Edits to a minibinder against a CxC6-like cysteine cluster from Sistotremastrum

An exposed strand poses a particular chemical problem: its backbone amides and carbonyls need hydrogen-bond partners, while the side chains around it must be covered without stranding their charges. The target here, a CxC6-like cysteine cluster associated with a KDZ domain-containing protein from Sistotremastrum, offered such a strand, with a mixture of small hydrophobic and charged residues nearby. All the structures and outcomes described are model predictions, and none was checked by experiment.

Target sequence: MCQRVMTGQKYVCGHFIPVQVAATIDCGNRRCEKSINHPDHCHRVGCTTRWGPDKEQIVETVAQRCRSCESFEHGHADRR

Starting binder, 68 residues: SPSIFEEFLDILEEFKGNKNIRLQFEGKEYTVREMIEKAEKYDFSSVSDRIIKYIYKQIKILKKLKNQ

Folding the sequences together gives this model.
């Protein structure tokens, strides 16, 4: 499967928050719809339509908990 | 800076035969060869902080991919 390299931020809670696609790694497989090698008029069954796991590239560390971790810790009106 | 630009061209040259890696720049995808051509034509006398940060990020990505 083709993969994306995502740049993003890593928070003190250990979570990576993606910001931008920085690069694409093409698997070269003709049966992968994400690959430039995939035929324009493919009639084959079972061609992959999905991205593989993203590669994470940290471009910034943030000395805070991510938004989700802060929301959980501080409680919120929607506890119910 | 000229040194970060030269480092970018050096690492791009290491990947110029790799047709499977495409780089994002300003909302578009480019092959490594296309990025070399673009970087060679770029007027760096007015390079913004945004472009310098982009170059630095791409160098780190390519170095990481080189070790795979």
């Amino acid at each position: 499967m083709c993969q994306r390299v995502m740049t993003g931020q890593k928070y003190v809670c250990g979570h990576f928050i993606p910001v931008q696609v920085a690069a694409t790694i093409d698997c070269g497989n003709r049966r992968c719809e994400k690959s430039i090698n995939h035929p324009d008029h493919c009639h084959r069954v079972g061609c992959t339509t999905r991205w593989g796991p993203d590669k994470e590239q940290i471009v910034e560390t943030v000395a805070q908990r991510c938004r989700s971790c802060e929301s959980f810790e501080h409680g919120h009106a929607d506890r119910r | 800076s000229p040194s970060i630009f030269e480092e970018f061209l050096d690492i791009l040259e290491e990947f110029k035969g790799n047709k499977n890696i495409r780089l994002q720049f300003e909302g578009k995808e480019y092959t490594v060869r296309e990025m070399i051509e673009k970087a060679e034509k770029y007027d760096f006398s007015s390079v913004s902080d945004r472009i310098i940060k982009y170059i630095y990020k791409q160098i780190k990505i390519l170095k990481k991919l080189k070790n795979q």

In the starting model, binder Asn20, Arg22 and Gln24 made backbone hydrogen bonds with target Asp26, Thr24 and Ala22, respectively, as in an antiparallel sheet. Binder Arg22 also formed a salt bridge with target Asp26, and binder Glu29 hydrogen-bonded to target Thr24. From the binder's third helix, Lys57 lay against target Val59 and Ile61 against target Val5 and Gln57, while Gln58, Lys64 and Gln68 added hydrogen bonds. Each mutant was made from, and compared with, the best design so far, called the working design.

The first mutant, with tyrosine in place of Ile21 and phenylalanine in place of Gln24, was predicted to bind far more weakly. Both edits lay in the binder's first strand, where Ile21 had only grazed target Thr24, and Gln24 had rested on target Val21 and Ala22. The mutant could not be placed reliably on the target. Two bulky rings may have disturbed the strand pairing, but their effects could not be separated.

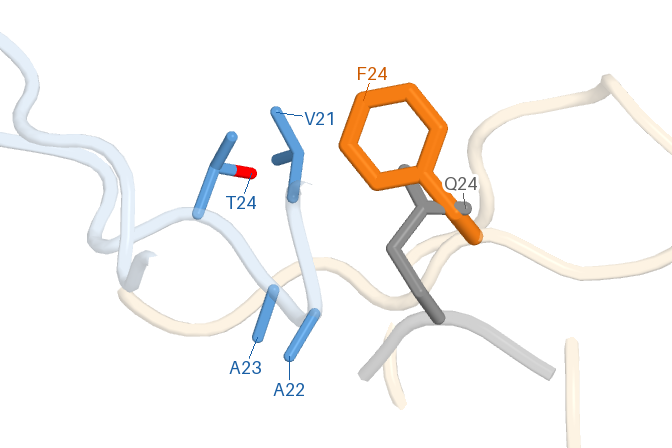
Phenylalanine in place of binder Gln24 near target Val21, Ala22, Ala23 and Thr24, with the old side chain gray, the new one orange and target residues blue. In every panel, a dashed line is a polar contact in that particular model; the text follows the consensus of the predictions, so the two can differ.

Isoleucine in place of Leu23, together with tyrosine in place of Lys60, gave a poorer predicted binder. Strand position 23 remained marginal to the interface. On the third helix, Lys60 had brushed target Gln57 and Ile58, whereas the tyrosine settled on target Val59. Binder Ile21, Arg22 and Leu65 gained contacts, but Ile61 left target Val5 and Gln57, and Lys64 lost its hydrogen bond to the backbone of target Glu56. The helix appeared to have shifted at a net cost.

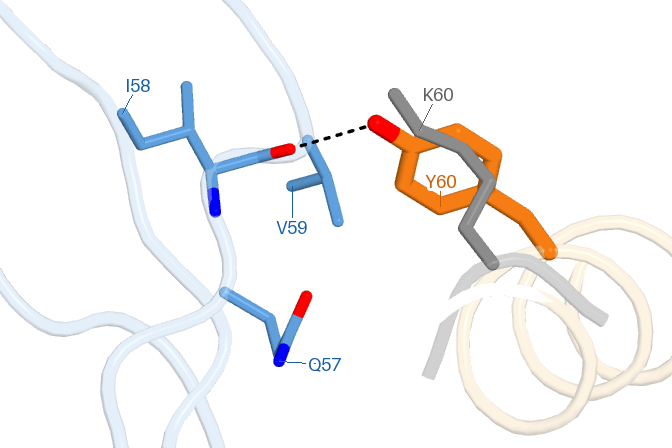
Tyrosine in place of binder Lys60, with target Gln57, Ile58 and Val59.

With threonine in place of Leu65, predicted binding was much weaker. The leucine, near the end of the third helix, had made only glancing contact with target Ile25 and Lys55, yet this edit alone left the complex without a dependable pose. Threonine is shorter and, being branched at its beta carbon, less suited to a helix; either property could have mattered.

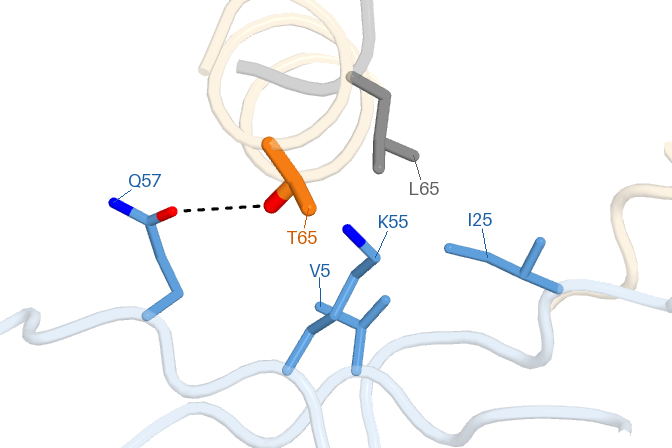
Threonine in place of binder Leu65, with target Val5, Ile25, Lys55 and Gln57.

Methionine in place of Arg50 left predicted binding essentially unchanged. Neither side chain at this third-helix position touched the target consistently, which probably explained why losing the charge mattered little. The edit was not kept.

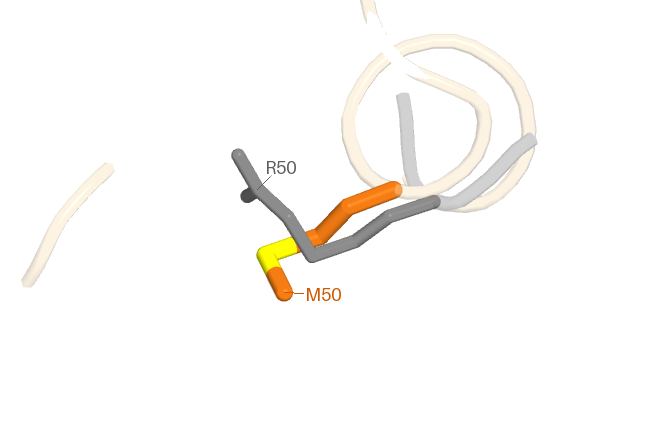
Methionine in place of binder Arg50, with no target residue close enough to draw.

A mutant carrying valine in place of Gln24 and leucine in place of Glu29 was a poorer predicted binder, and its position on the target was uncertain. Leucine could not reproduce the hydrogen bond that Glu29, in the second strand, had made to target Thr24. Valine offered less reach than glutamine over target Val21 and Ala22. Either change might have loosened the strand contact.

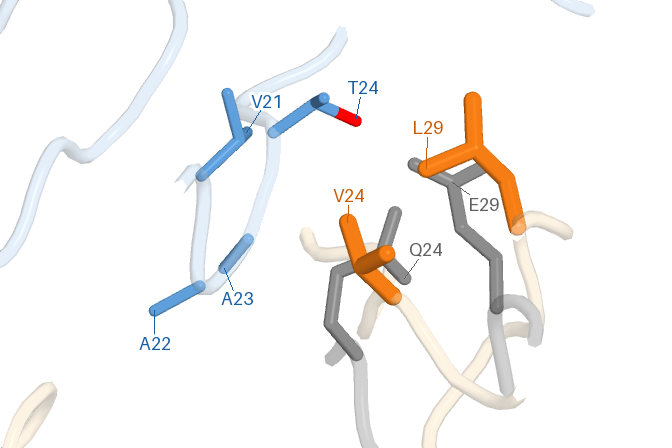
Valine in place of binder Gln24 and leucine in place of Glu29, with target Val21, Ala22, Ala23 and Thr24.

Combining glutamine in place of Asn20 with aspartate in place of Leu65 produced a much poorer predicted binder. Asn20, in the loop before the first strand, had lain against target Asp26 and paired with its backbone. No trustworthy pose emerged for the mutant. Aspartate, a short residue that favors helices poorly, may have put a charge beside target Ile25 without reaching Lys55, although the glutamine could also have contributed. The starting sequence remained the working design.

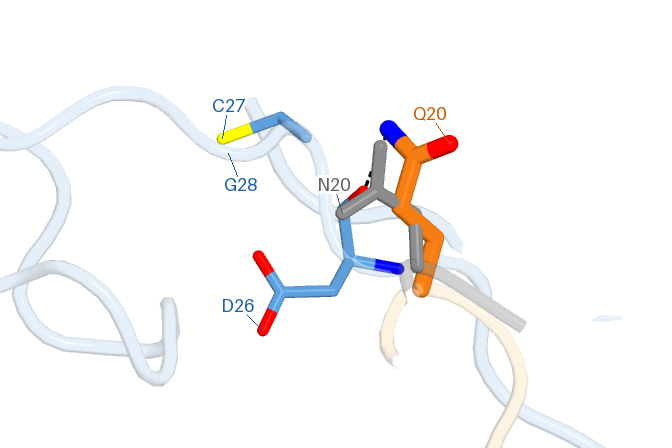
Glutamine in place of binder Asn20, with target Asp26, Cys27 and Gly28.

The mutant with phenylalanine in place of Asn20 and glutamate in place of Leu65 was predicted to bind more tightly. Phe20 preserved the backbone hydrogen bond to target Asp26 and extended the packing to target Gly28 and Ile36. Glu65 replaced leucine's light touch with packing on target Ile25 and a salt bridge to target Lys55. A flat ring suits the surface over a glycine, and glutamate combines a nonpolar stem with a charged tip, so both edits plausibly helped, though neither was tested alone. Both were carried into the new working design.

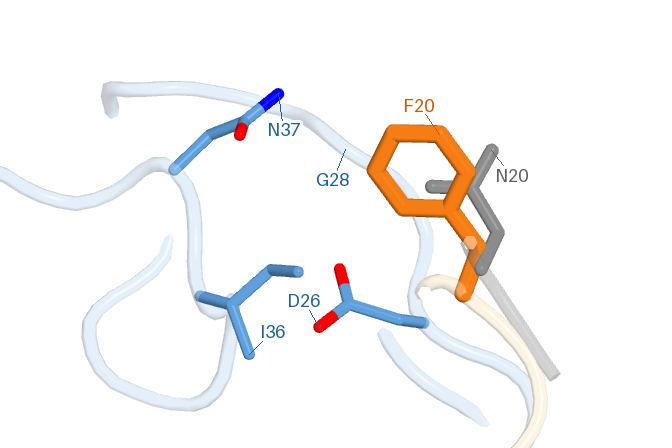
Phenylalanine in place of binder Asn20, with target Asp26, Gly28, Ile36 and Asn37.

Aspartate in place of both Glu29 and Glu65 weakened predicted binding sharply, leaving no well-defined complex. Each edit kept the charge but removed a methylene. The glutamates had reached target Thr24 and target Ile25 and Lys55, respectively, so the result suggested that length mattered at one or both positions.

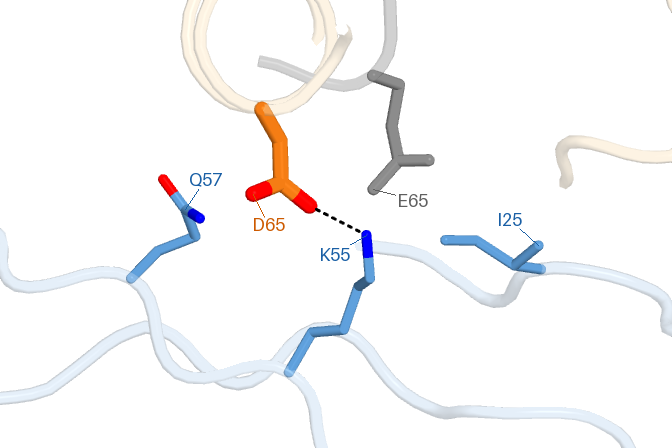
Aspartate in place of binder Glu65, with target Ile25, Lys55 and Gln57.

Methionine in place of Ile61 made a far poorer predicted binder. The isoleucine had packed from the third helix onto target Val5 and Gln57, and the mutant had no reliable pose. Since methionine is also hydrophobic, the compact, branched shape of isoleucine probably suited this spot better than a long, flexible chain.

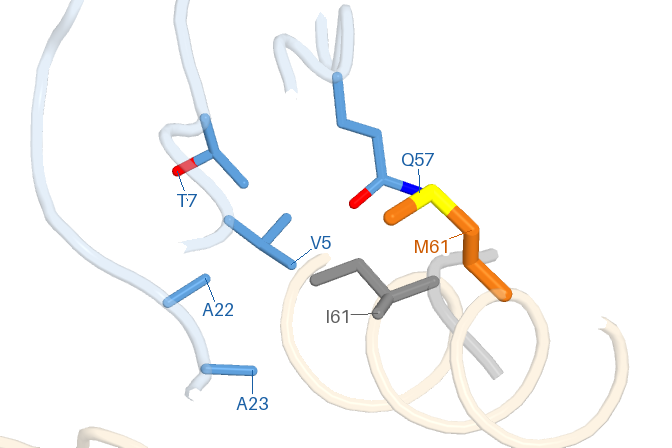
Methionine in place of binder Ile61, with target Val5, Thr7, Ala22, Ala23 and Gln57.

Predicted binding also fell steeply with valine in place of Ile4 and histidine in place of Gln58. Position 4, in the first helix, had no lasting target contact in either form. On the third helix, Gln58 had only skimmed target Ala22 in the working design, and histidine packed against it. Binder Glu65 gained packing on target Lys55, while binder Lys57 lost target Val59. These modest changes did not explain so large a loss.

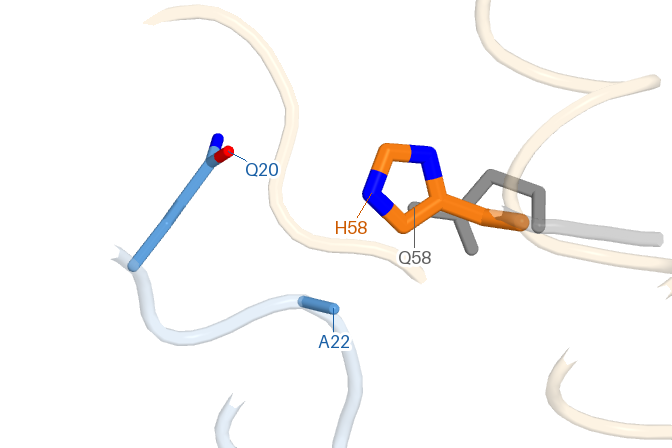
Histidine in place of binder Gln58, with target Gln20 and Ala22.

Lysine in place of Gln58, paired with aspartate in place of Glu65, was predicted to bind much more weakly, and the mutant could not be positioned with confidence. Lysine brought a charge to a position beside nonpolar target Ala22, while aspartate shortened the side chain that had reached target Ile25 and Lys55. Asp65 had accompanied large losses in the earlier mutants too, which cast suspicion on it, but always alongside another edit.

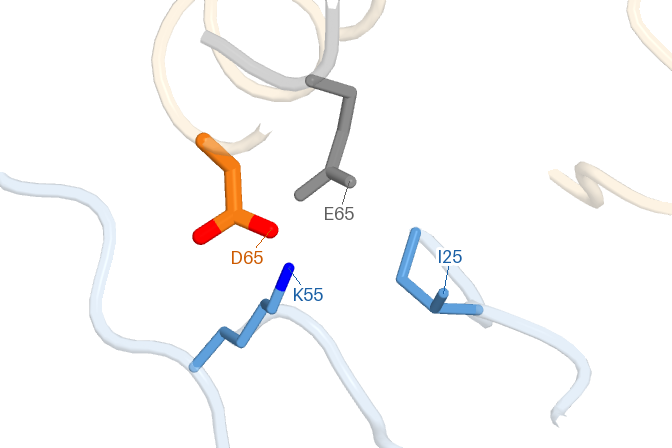
Aspartate in place of binder Glu65, with target Ile25 and Lys55, the mutant being superimposed on the earlier design's pose.

With isoleucine in place of Phe20 and phenylalanine in place of Glu65, the design was a poorer predicted binder. Ile20 retained the backbone hydrogen bond to target Asp26 but lost the ring's packing on target Asp26, Gly28 and Ile36. Phe65 hardly met target Ile25 and could form no salt bridge with Lys55. New packing of binder Ile21 on target Ala23 evidently did not compensate, and hydrophobicity alone seemed insufficient at one or both sites.

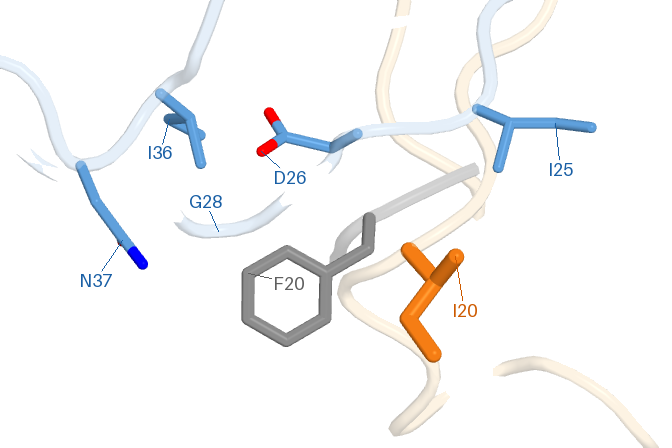
Isoleucine in place of binder Phe20, with target Ile25, Asp26, Gly28, Ile36 and Asn37.

Arginine in place of Lys60 made no appreciable difference to predicted binding. In the working design, Lys60 now lay on target Gln57 and hydrogen-bonded to the backbone of target Ile58. Arginine, another long, positive donor, did the same, and the lysine was retained.

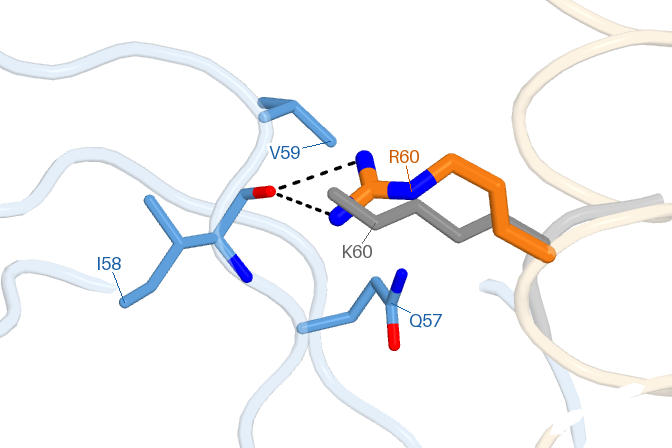
Arginine in place of binder Lys60, with target Gln57, Ile58 and Val59.

Alanine in place of Lys57 gave a better predicted binder. The lysine had packed on target Val59, whereas alanine only brushed target Thr7, Gln57 and Val59, so added contact did not account for the gain. Alanine favors helices, and it may also have spared the cost of confining a flexible, charged side chain beside a valine. This single edit joined the working design.

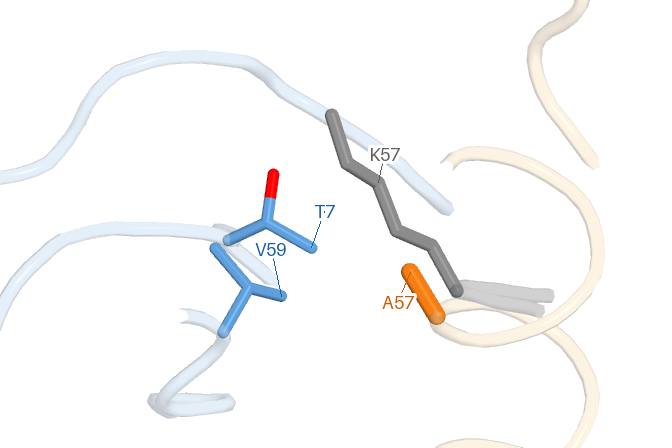
Alanine in place of binder Lys57, with target Thr7 and Val59.

The mutant bearing arginine in place of Gln24 and methionine in place of Ile61 was predicted to bind more weakly. Arg24 kept the packing on target Val21 and Ala22 and the backbone hydrogen bond to Ala22. Met61 this time lay on target Val5 and Gln57, as isoleucine had, but binder Lys64 lost a hydrogen bond to target Gln57. The earlier result with methionine alone made it a likely contributor, leaving arginine's effect unresolved.

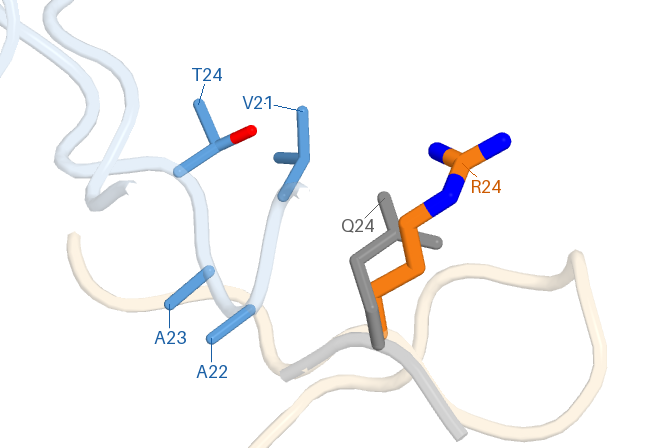
Arginine in place of binder Gln24, with target Val21, Ala22, Ala23 and Thr24.

Lysine in place of Phe5, together with histidine in place of Gln24, yielded a better predicted binder. Position 5, in the first helix, stayed clear of the interface. His24 kept glutamine's contacts and added packing on target Ala23 and a hydrogen bond to target Thr24, as a compact ring with polar nitrogens can. Binder Lys53 gained a salt bridge to target Glu60 and binder Tyr54 settled on target Gln20 and Ala22, while binder Arg22 ceased to pack on target Asp26. The contacts pointed to histidine, but an indirect effect of Lys5 could not be excluded. Both edits were kept.

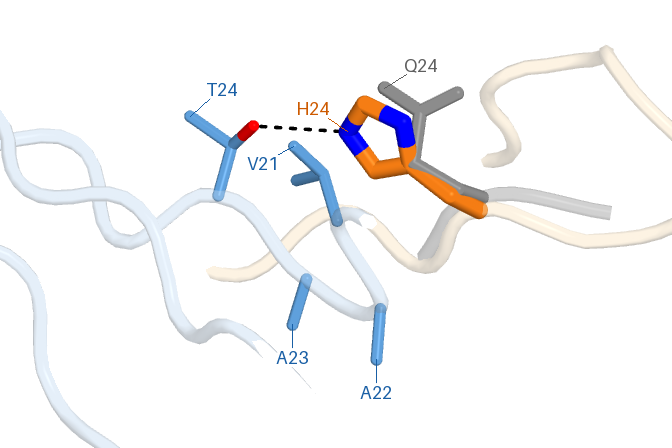
Histidine in place of binder Gln24, with target Val21, Ala22, Ala23 and Thr24.

This mutant was the best design overall, carrying Lys5, Phe20, His24, Ala57 and Glu65. It was predicted to bind far more tightly than the starting design, with a confidently modelled interface.

Final binder sequence: SPSIKEEFLDILEEFKGNKFIRLHFEGKEYTVREMIEKAEKYDFSSVSDRIIKYIYAQIKILKKEKNQ

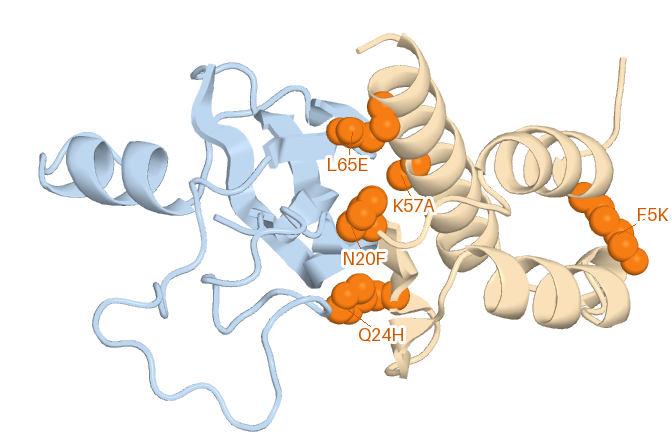
The final complex, with the target pale blue, the binder pale orange and the side chains that differ from the start shown as orange spheres.

The predictions favored a binder that paired its backbone, at positions 20, 22 and 24, with target Asp26, Thr24 and Ala22. Along this stretch, the favored side chains were an aromatic ring at 20 over target Asp26 and Gly28, and a compact polar ring at 24 that both packed and hydrogen-bonded, although each arrived with a second edit. Binder Arg22, never varied, supplied a salt bridge to target Asp26, and Glu29 reached target Thr24. On the third helix, the models preferred branched isoleucine at 61 against target Val5 and Gln57, small alanine at 57 near target Val59, and glutamate at 65 spanning target Ile25 and Lys55. Position 60 accepted either lysine or arginine. Binder Lys53, Tyr54, Gln58 and Lys64 completed the interface against target Glu60, Gln20, Ala22 and Gln57.

The clearest things to avoid, in predicted terms, were methionine at 61 and threonine at 65, each costly on its own. Aspartate or phenylalanine at 65, purely nonpolar residues at 24, and replacements of Glu29 or Gln58 were disfavored on less direct evidence, having appeared only in double mutants.